User: The target is rare lipoprotein A from Hyphomicrobiales, possibly a single domain of it.

Target sequence: MNPSAMTAAHKTLPLGSKIRVTNQRNGKTIIVRINDRGPFIRGRVLDLSKGAASQLGFIQSGHTNVCFEKIN

Starting antibody Fv, numbered sequentially along each chain: VH: QVQLVQSGAEVKKPGSSVKVSCKASGGNFNLDILSWVRQAPGQGLEYLGYIIPVFDTANYNEKFKGRVTITADKSTSTAYMELSSLRSEDTAVYYCAREKVSINNGGPSNMVWGQGTMVTVSS VL: DVVMTQSPLSLPVTLGQPASISCRSSQSLVDSDGDTYLNWFQQRPGQSPRRLIYKVSNRDSGVPDRFSGSGSGTDFTLKISRVEAEDVGVYYCMQDIQLTATFGQGTKLEIK

A model of the two together, with the target as the first chain:
């Protein structure tokens, strides 16, 4: 995964799908493209690239108050 | 903040099905992980599976995959667990539990448990 | 499935003394992200379970600091520095590195 790209991993969404992710703590919104599979740990639904996480204002230890919206 | 209230106790005959509900209040149900865990009398905890409403995805313990169905109704913020082909060894307290979904290596969320639903299977 | 084995299964403790519970997993609970997915739960008599510790050593919100977790790989320990009357109950370790979580058999803590 290119850490600067606006991408994410998801278990089952079609590769190339786009989703809107909103960090509800700071109000920031990004659009990411699904380009990878996983994560395969219980309850972990999405792995954002470093670039995407940085743009969302979400680096390492975030409690995640986020909303998702599939835009394809 | 988030509360989970489960449906009442049930007495069922072998071979029938039971559907237990788990209604969430507070928080954002779509972004929950709703898990189901059971405990037979005097026994330990056994994980049945979970559902994540925002993606409408469920995962099941292989032991129960042919008999358990976990669903969620977003409009009522209610999760359901249905167990079919009941046997006496399915007699247990069934719990639902809630925690928030995790993104990347995100930190913990509080975990909330329902009060439990006793299901008794007897002829 | 990952098998979780606890010892002891019964733990009588004098009020005010320390208690220690072991948990061993049949395979490593370390993920490629570097975190270890081992949790501890408490179930007081007649109550729903409650998570105490996540990712080996992190206390959940509202859990007293007399509870601590440690370990690595496949061997883990829950310690209570000074047992209080409210600590009576059954303690479970649980792995959640896989999509299906599994629990240890439980350790019943009693005040003797």
């Amino acid at each position: 995964m290119n850490p600067s790209a606006m991408t994410a991993a998801h278990k089952t969404l079609p590769l190339g799908s786009k989703i809107r992710v909103t960090n509800q703590r700071n109000g920031k919104t990004i659009i990411v493209r699904i380009n990878d599979r996983g994560p395969f740990i219980r309850g972990r639904v999405l792995d954002l690239s470093k670039g995407a996480a940085s743009q969302l204002g979400f680096i390492q230890s975030g409690h995640t108050n986020v909303c998702f919206e599939k835009i394809n | 903040q988030v509360q989970l209230v489960q449906s009442g106790a049930e007495v069922k005959k072998p071979g029938s099905s039971v559907k237990v509900s788990c209604k969430a209040s507070g928080g954002n149900f779509n972004l929950d992980i709703l898990s189901w865990v059971r405990q037979a009398p005097g026994q330990g905890l056994e994980y049945l599976g979970y559902i994540i409403p925002v993606f409408d995805t469920a995962n099941y313990n292989e032991k129960f995959k042919g008999r358990v169905t976990i669903t969620a109704d977003k409009s009522t913020s209610t999760a359901y667990m249905e167990l079919s082909s009941l046997r006496s060894e399915d007699t247990a307290v069934y719990y639902c539990a809630r925690e928030k979904v995790s993104i990347n290596n995100g930190g913990p969320s509080n975990m909330v448990w329902g009060q439990g639903t006793m299901v008794t299977v007897s002829s | 499935d990952v098998v979780m084995t606890q010892s002891p299964l019964s733990l009588p403790v004098t009020l005010g003394q320390p208690a220690s519970i072991s948990c061993r997993s049949s395979q490593s609970l370390v993920d490629s992200d570097g975190d270890t997915y081992l949790n501890w739960f408490q179930q007081r008599p007649g109550q729903s379970p409650r998570r105490l510790i996540y990712k080996v050593s992190n206390r959940d919100s509202g859990v007293p600091d007399r509870f601590s977790g440690s370990g690595s790989g496949t061997d883990f320990t829950l310690k209570i520095s000074r047992v209080e009357a409210e600590d009576v109950g059954v303690y479970y370790c649980m792995q959640d590195i896989q999509l299906t979580a599994t629990f240890g058999q439980g350790t019943k803590l009693e005040i003797k």

All structures and effects on binding here are computed predictions, not measurements.

Is changing heavy-chain valine 101 to glutamate and asparagine 105 to aspartate harmful or helpful?

Expert: Harmful, by the prediction. Neither this design nor the starting one can be placed reliably on the target, so contacts cannot explain the decline. The starting design remains the incumbent, the best so far.

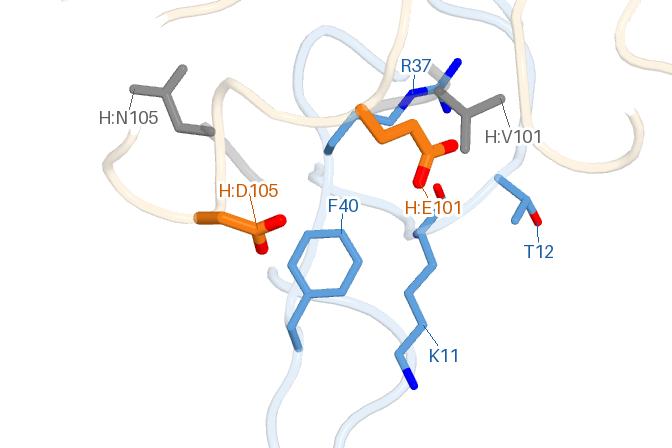
Heavy-chain valine 101 to glutamate and asparagine 105 to aspartate, with the old binder overlaid on the new pose: old side chains gray, new ones orange, and target Lys11, Thr12, Arg37 and Phe40 blue. These views use one predicted model apiece and draw its polar contacts as dashes; the discussion ignores those that don't recur across predictions.

User: Heavy-chain serine 102 to threonine: keep or toss?

Expert: Keep; predicted binding improves greatly, making this the incumbent. The antibody now settles into a defined position. Heavy-chain Thr102, in CDR-H3, pairs its backbone with target Gly43 and Val45, makes another hydrogen bond to the Gly43 backbone and rests against target Thr64. Serine also has a hydroxyl, so the advantage probably comes from threonine's methyl branch, which favors an extended backbone suited to such pairing.

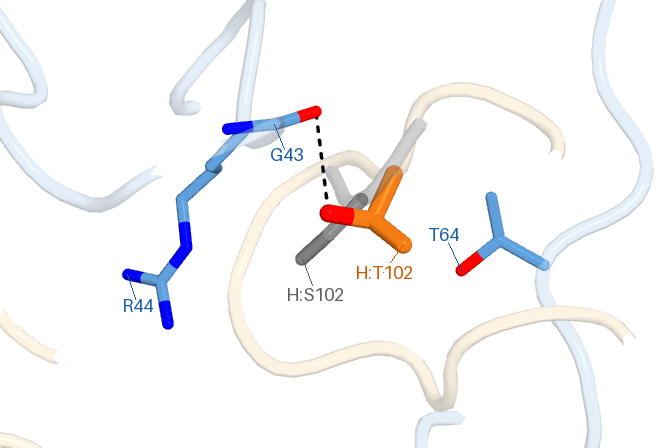
Heavy-chain serine 102 to threonine, beside target Gly43, Arg44 and Thr64.

User: Which way does heavy-chain threonine 102 to methionine shift affinity?

Expert: Downward; predicted affinity drops sharply. Methionine preserves the backbone pairing but lacks the extra hydrogen bond to target Gly43. Farther along the loop, heavy-chain Asn105 releases target Gln60, and heavy-chain Gly107 loses its backbone pairing with target Thr64. A long, flexible side chain seems to brace this loop poorly.

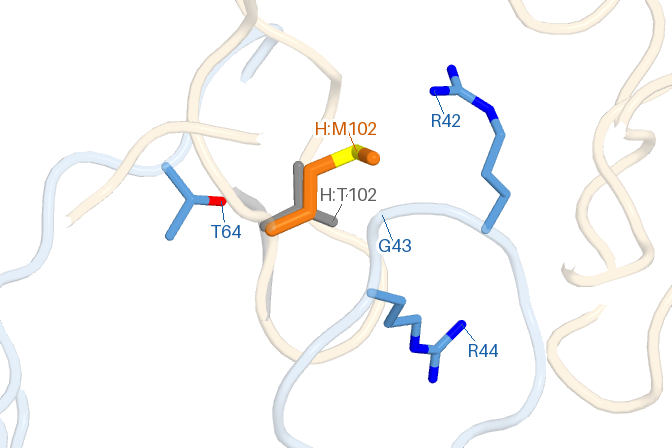
Heavy-chain threonine 102 to methionine, near target Arg42, Gly43 and Thr64.

User: Would changing heavy-chain asparagine 104 to threonine give better or worse binding than the incumbent?

Expert: Much worse, in the model. Heavy-chain Asn104 hydrogen-bonds through its backbone to target Arg44 and Leu46, bonds to the target Leu48 backbone, and nestles against target Asp47, Leu48 and Phe58. With threonine, no dependable binding arrangement emerges. Its shorter reach probably cannot reproduce the amide's fit.

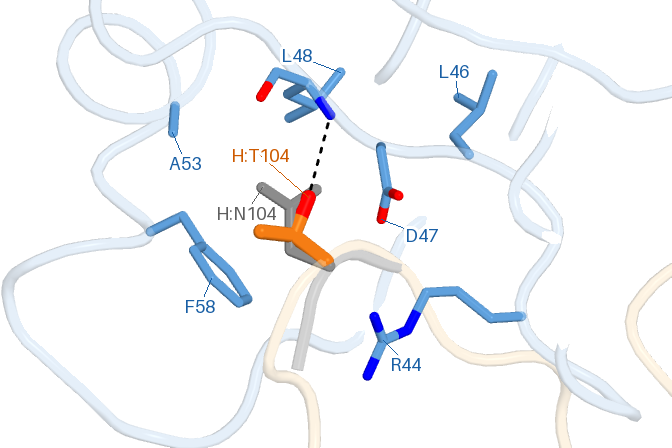
Heavy-chain asparagine 104 to threonine, among target Leu46, Asp47, Leu48 and Phe58.

User: Rate heavy-chain asparagine 105 to valine together with light-chain aspartate 96 to glutamate.

Expert: Very harmful to predicted binding. In the incumbent, heavy-chain Asn105 hydrogen-bonds to target Gln60, and light-chain Asp96, in CDR-L3, forms a salt bridge with target Arg42. Valine removes a polar group, while glutamate carries the same charge farther out. The new design's placement is uncertain, and either replacement could be responsible.

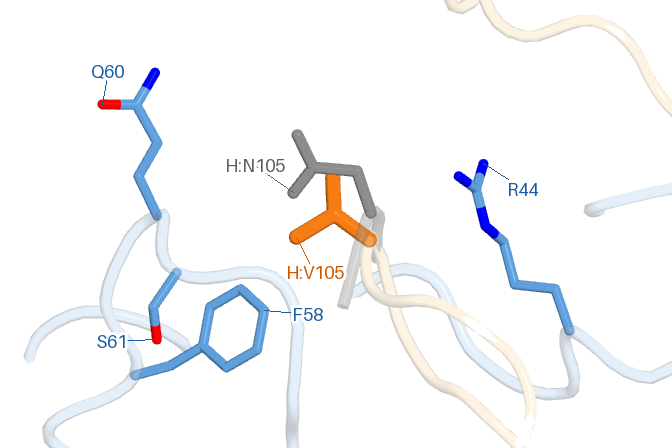
Heavy-chain asparagine 105 to valine, near target Arg44, Gln60 and Ser61.

User: Would you expect heavy-chain phenylalanine 55 to valine to destabilise the complex?

Expert: Yes, the complex is predicted to be much less stable. This CDR-H2 ring lies against target His10, Leu13, Val45 and Phe68, a largely hydrophobic patch. Valine only grazes His10 and appears too small to cover that surface.

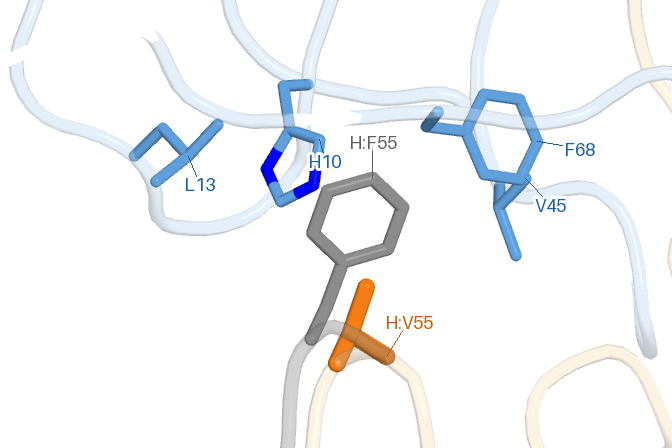
Heavy-chain phenylalanine 55 to valine, facing target His10, Leu13, Val45 and Phe68.

User: Is heavy-chain glycine 107 to tyrosine harmful or helpful?

Expert: Helpful, by the prediction, and it joins Thr102 in the incumbent. Glycine's backbone bonds to target Gly62 and Thr64; tyrosine instead pairs its backbone with target Gln60 and leans on Gln60 and Ser61. The heavy-chain Asn105 backbone and light-chain Asp35 also gain hydrogen bonds to Gln60. This network apparently outweighs some lost packing against target Leu13, Thr64 and Phe68.

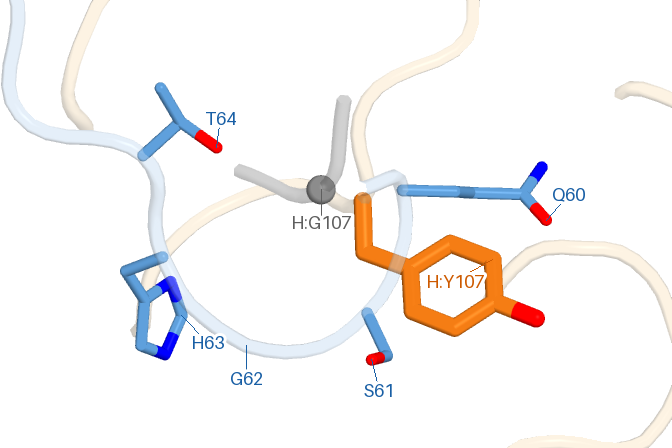
Heavy-chain glycine 107 to tyrosine, alongside target Gln60, Ser61, Gly62 and Thr64.

User: Light-chain leucine 99 to phenylalanine: keep or toss?

Expert: Toss; modelled binding worsens greatly. This CDR-L3 leucine touches target Phe40 and Ile41, and phenylalanine additionally reaches target Lys11. Although other contacts appear too, heavy-chain Asn105 and Tyr107 lose their backbone bonds to target Gln60. The bulkier ring may shift the antibody at the expense of that network.

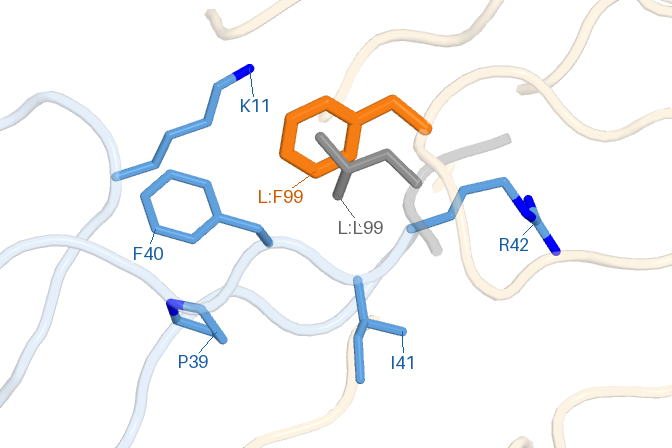
Light-chain leucine 99 to phenylalanine, beside target Lys11, Phe40 and Ile41.

User: Predict how affinity shifts with heavy-chain isoleucine 33 to leucine plus light-chain leucine 99 to glutamate.

Expert: Upward; affinity is expected to rise, and both replacements enter the incumbent. In CDR-H1, heavy-chain Leu33 keeps isoleucine's contact with target Gly43 and adds target Arg42. Light-chain Glu99 gives up target Ile41 but retains target Phe40, pairs with its backbone and forms a salt bridge with target Lys11. Both closer packing and complementary charge plausibly help, but their contributions cannot be separated.

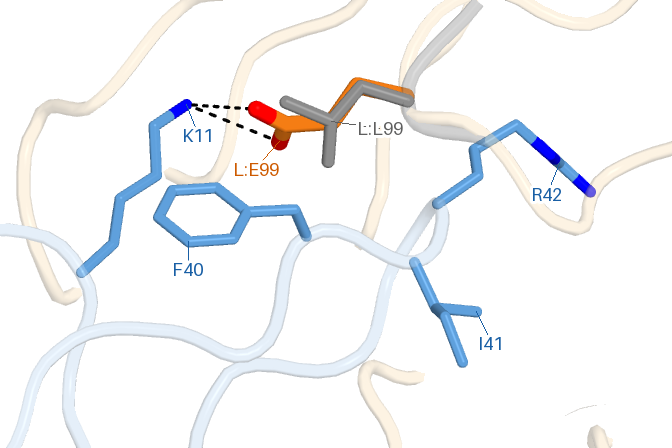
Light-chain leucine 99 to glutamate, beside target Lys11, Phe40 and Ile41.

User: Would heavy-chain asparagine 105 to valine, on its own, bind better or worse than the incumbent?

Expert: Far worse, as modelled. Asparagine sits against target Gln60 and bonds to it through its backbone, whereas valine merely brushes target Arg44 and Gln60. Heavy-chain Tyr107 and light-chain Asp35 also lose their hold on Gln60, suggesting that asparagine helps position its neighbours.

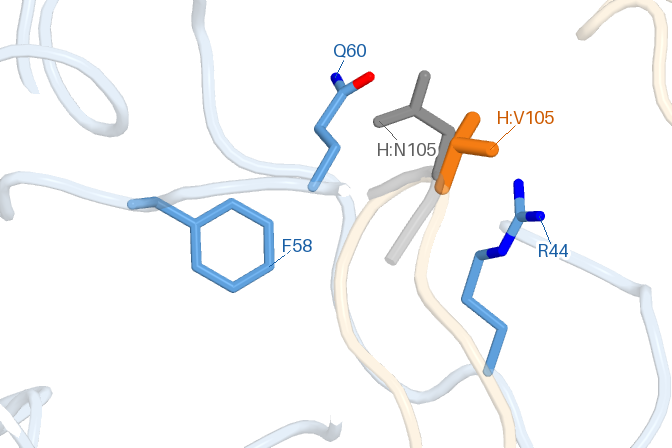
Heavy-chain asparagine 105 to valine, near target Arg44, Phe58 and Gln60.

User: How do you rate heavy-chain asparagine 105 to threonine?

Expert: Strongly harmful, according to the prediction. Threonine loses target Gln60 and only skims target Arg44, while heavy-chain Tyr107 comes away from target Gln60 and Ser61. Polarity alone seems insufficient. Threonine and valine both branch next to the backbone, which may disfavor the loop's shape here.

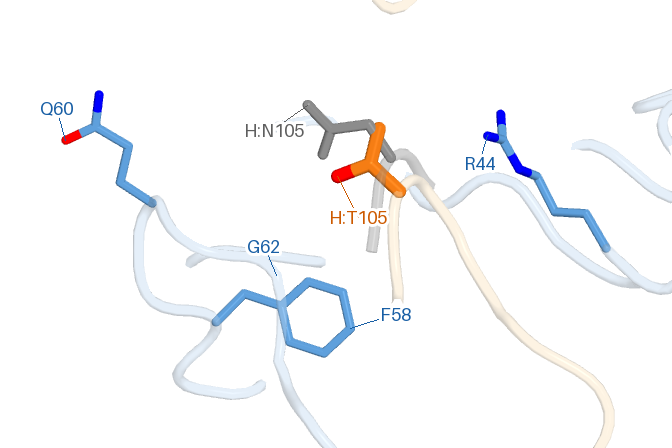
Heavy-chain asparagine 105 to threonine, near target Arg44, Gln60 and Gly62.

User: Would heavy-chain lysine 100 to tyrosine with asparagine 105 to glutamate destabilise the complex?

Expert: Yes, severe destabilisation is predicted. The incumbent's heavy-chain Lys100 hydrogen-bonds to target Asn65, and its Asn105 engages target Gln60. With both replaced, the model finds no trustworthy arrangement, leaving the cause unresolved between the two.

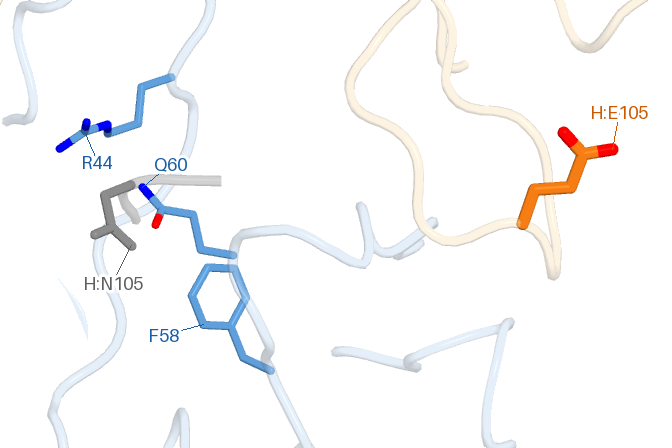
Heavy-chain asparagine 105 to glutamate, overlaid on the earlier design's pose near target Arg44, Phe58 and Gln60.

User: Is heavy-chain valine 101 to leucine harmful or helpful?

Expert: Harmful, the model suggests. Both side chains contact target Val45, but with leucine, heavy-chain Leu31 no longer meets target Phe68. The extra bulk may nudge CDR-H1 away without adding a useful contact of its own.

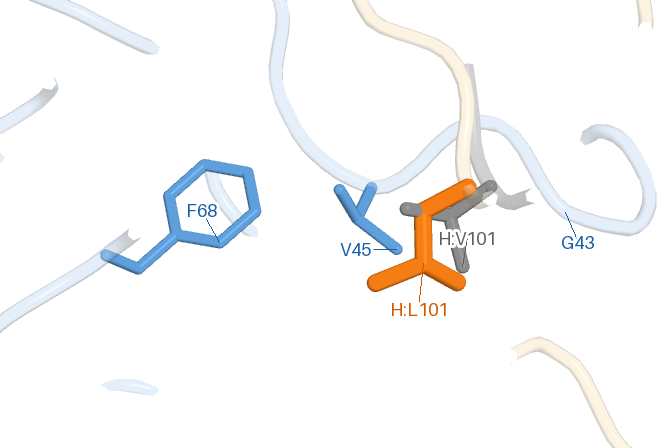
Heavy-chain valine 101 to leucine, beside target Gly43, Val45 and Phe68.

User: Heavy-chain asparagine 105 to serine: keep or toss?

Expert: Toss; predicted binding worsens, though less than with valine or threonine. Serine makes its own hydrogen bond to target Gln60, yet heavy-chain Tyr107 and light-chain Asp35 lose theirs. A small, unbranched polar residue seems to fill only part of asparagine's role.

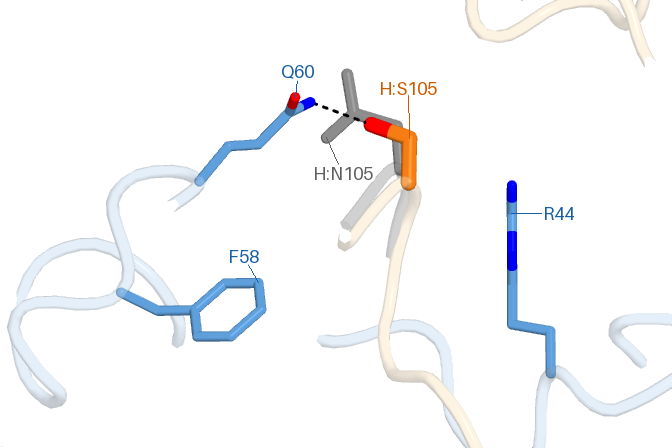
Heavy-chain asparagine 105 to serine, near target Arg44, Phe58 and Gln60.

User: In which direction does heavy-chain leucine 33 to tryptophan move affinity?

Expert: Downward; computed affinity falls steeply. Tryptophan touches target Arg42 and Gly43 just as leucine does, but heavy-chain Tyr50 loses contact with that arginine. Crowding by the large ring is plausible, although the contacts hardly explain so large a drop.

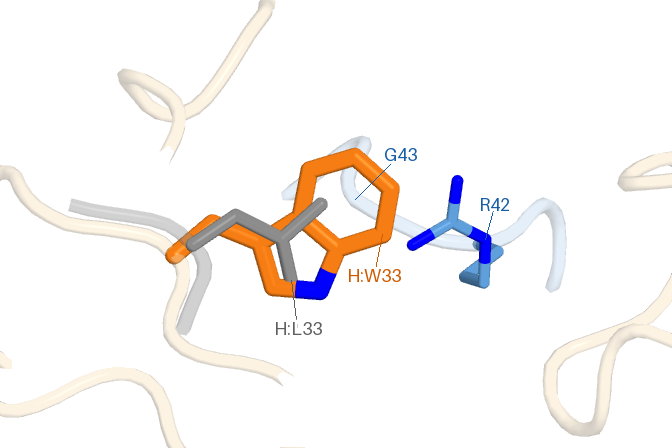
Heavy-chain leucine 33 to tryptophan, beside target Arg42 and Gly43.

User: Would heavy-chain leucine 33 to glutamate bind better or worse than the incumbent?

Expert: Much worse, by the prediction. Leucine's packing against target Arg42 and Gly43 gives way to an uncertain placement of the whole antibody. That arginine already has salt bridges to heavy-chain Glu99 and light-chain Asp96 in the incumbent, so another acid may concentrate too much negative charge where nonpolar packing fits better.

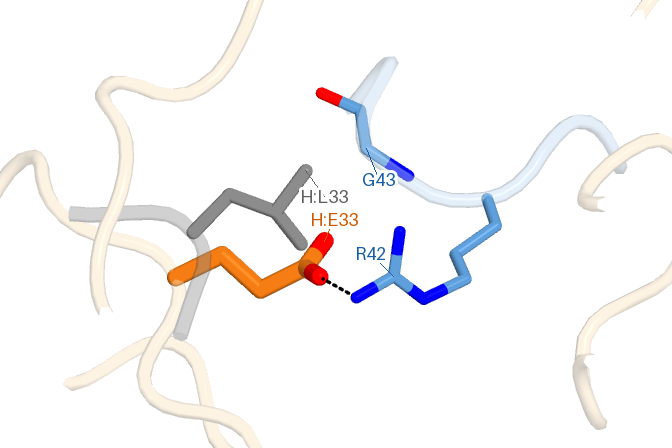
Heavy-chain leucine 33 to glutamate, beside target Arg42 and Gly43.

User: Rate heavy-chain threonine 102 to arginine combined with light-chain tyrosine 37 to glutamate.

Expert: Harmful to expected binding. Heavy-chain Arg102 keeps the backbone pairing with target Gly43 and Val45, but its additional hydrogen bond moves from the backbone of Gly43 to that of target Arg42. Light-chain Tyr37, in CDR-L1, touches target Ile41 and hydrogen-bonds to target Arg44, whereas glutamate makes no lasting contact. Either replacement, or both, could account for the decline.

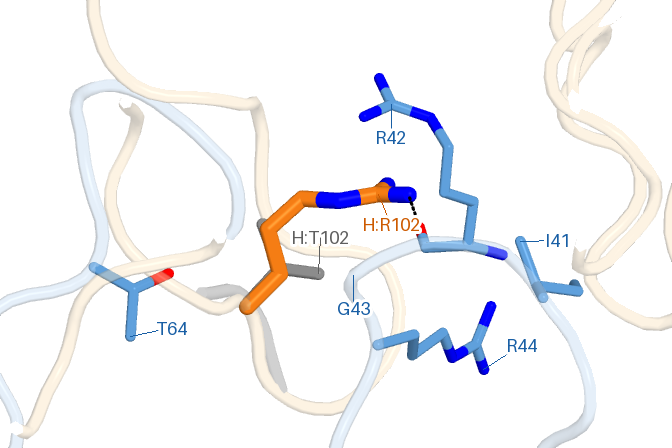
Heavy-chain threonine 102 to arginine, near target Ile41, Arg42, Gly43 and Arg44.

User: Would you expect heavy-chain asparagine 104 to tryptophan to destabilise the complex?

Expert: Yes, predicted stability falls greatly. Tryptophan contacts target Leu48, Ala53, Phe58, Ile59 and Gly62 and bonds to the target Ser61 backbone, but asparagine's hydrogen bonds to target Arg44, Leu46 and Leu48 disappear. Contacts also change at heavy-chain Leu31, Phe55 and Asn105, suggesting a displaced interface. Since threonine also fares badly, this site probably depends on asparagine's particular size and bonding geometry.

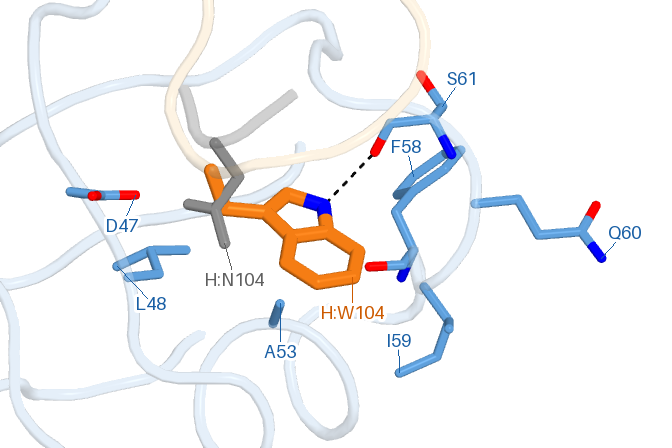
Heavy-chain asparagine 104 to tryptophan, among target Leu48, Ala53, Phe58, Ile59 and Ser61.

User: Which design comes out best overall?

Expert: The incumbent carrying heavy-chain Leu33, Thr102 and Tyr107 with light-chain Glu99. It is predicted to bind far better than the starting design, and its interface is modelled with confidence.

Final sequence: VH: QVQLVQSGAEVKKPGSSVKVSCKASGGNFNLDLLSWVRQAPGQGLEYLGYIIPVFDTANYNEKFKGRVTITADKSTSTAYMELSSLRSEDTAVYYCAREKVTINNGYPSNMVWGQGTMVTVSS VL: DVVMTQSPLSLPVTLGQPASISCRSSQSLVDSDGDTYLNWFQQRPGQSPRRLIYKVSNRDSGVPDRFSGSGSGTDFTLKISRVEAEDVGVYYCMQDIQETATFGQGTKLEIK

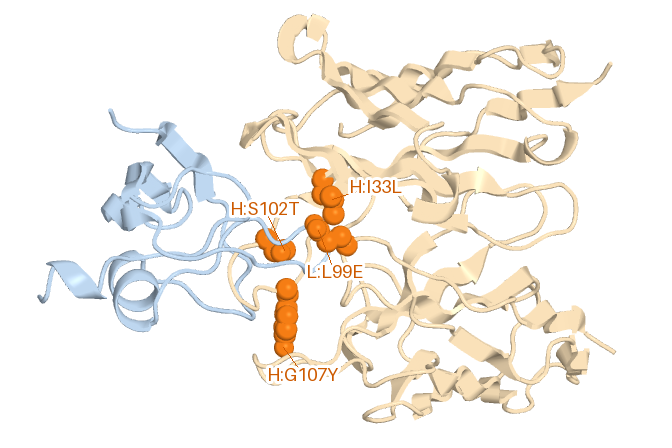
The whole final complex, with the target pale blue, the binder pale orange and side chains that differ from the start as orange spheres.

User: What does this target want from a binder?

Expert: The predictions favor a heavy-chain CDR-H3 that pairs with the target backbone between Gly43 and Leu46, using compact valine at 101, threonine at 102, hydrophobic isoleucine at 103 and asparagine at 104. Heavy-chain Asn105 and Tyr107, helped by light-chain Asp35, hold target Gln60.

Around that loop, they favor an aromatic ring at heavy-chain 55 over target His10, Val45 and Phe68, and a medium aliphatic residue at heavy-chain 33. Acids meet the target's positive charges: heavy-chain Glu99 and light-chain Asp96 at target Arg42, light-chain Asp33 at target Arg44, and light-chain Glu99 at target Lys11.

They disfavor large rings at heavy-chain 33 and 104 or light-chain 99, an acid at heavy-chain 33, a small residue at heavy-chain 55, and branching next to the backbone at heavy-chain 105. Extra contacts appear to be a poor trade when they cost the hydrogen bonds that hold CDR-H3 against the target.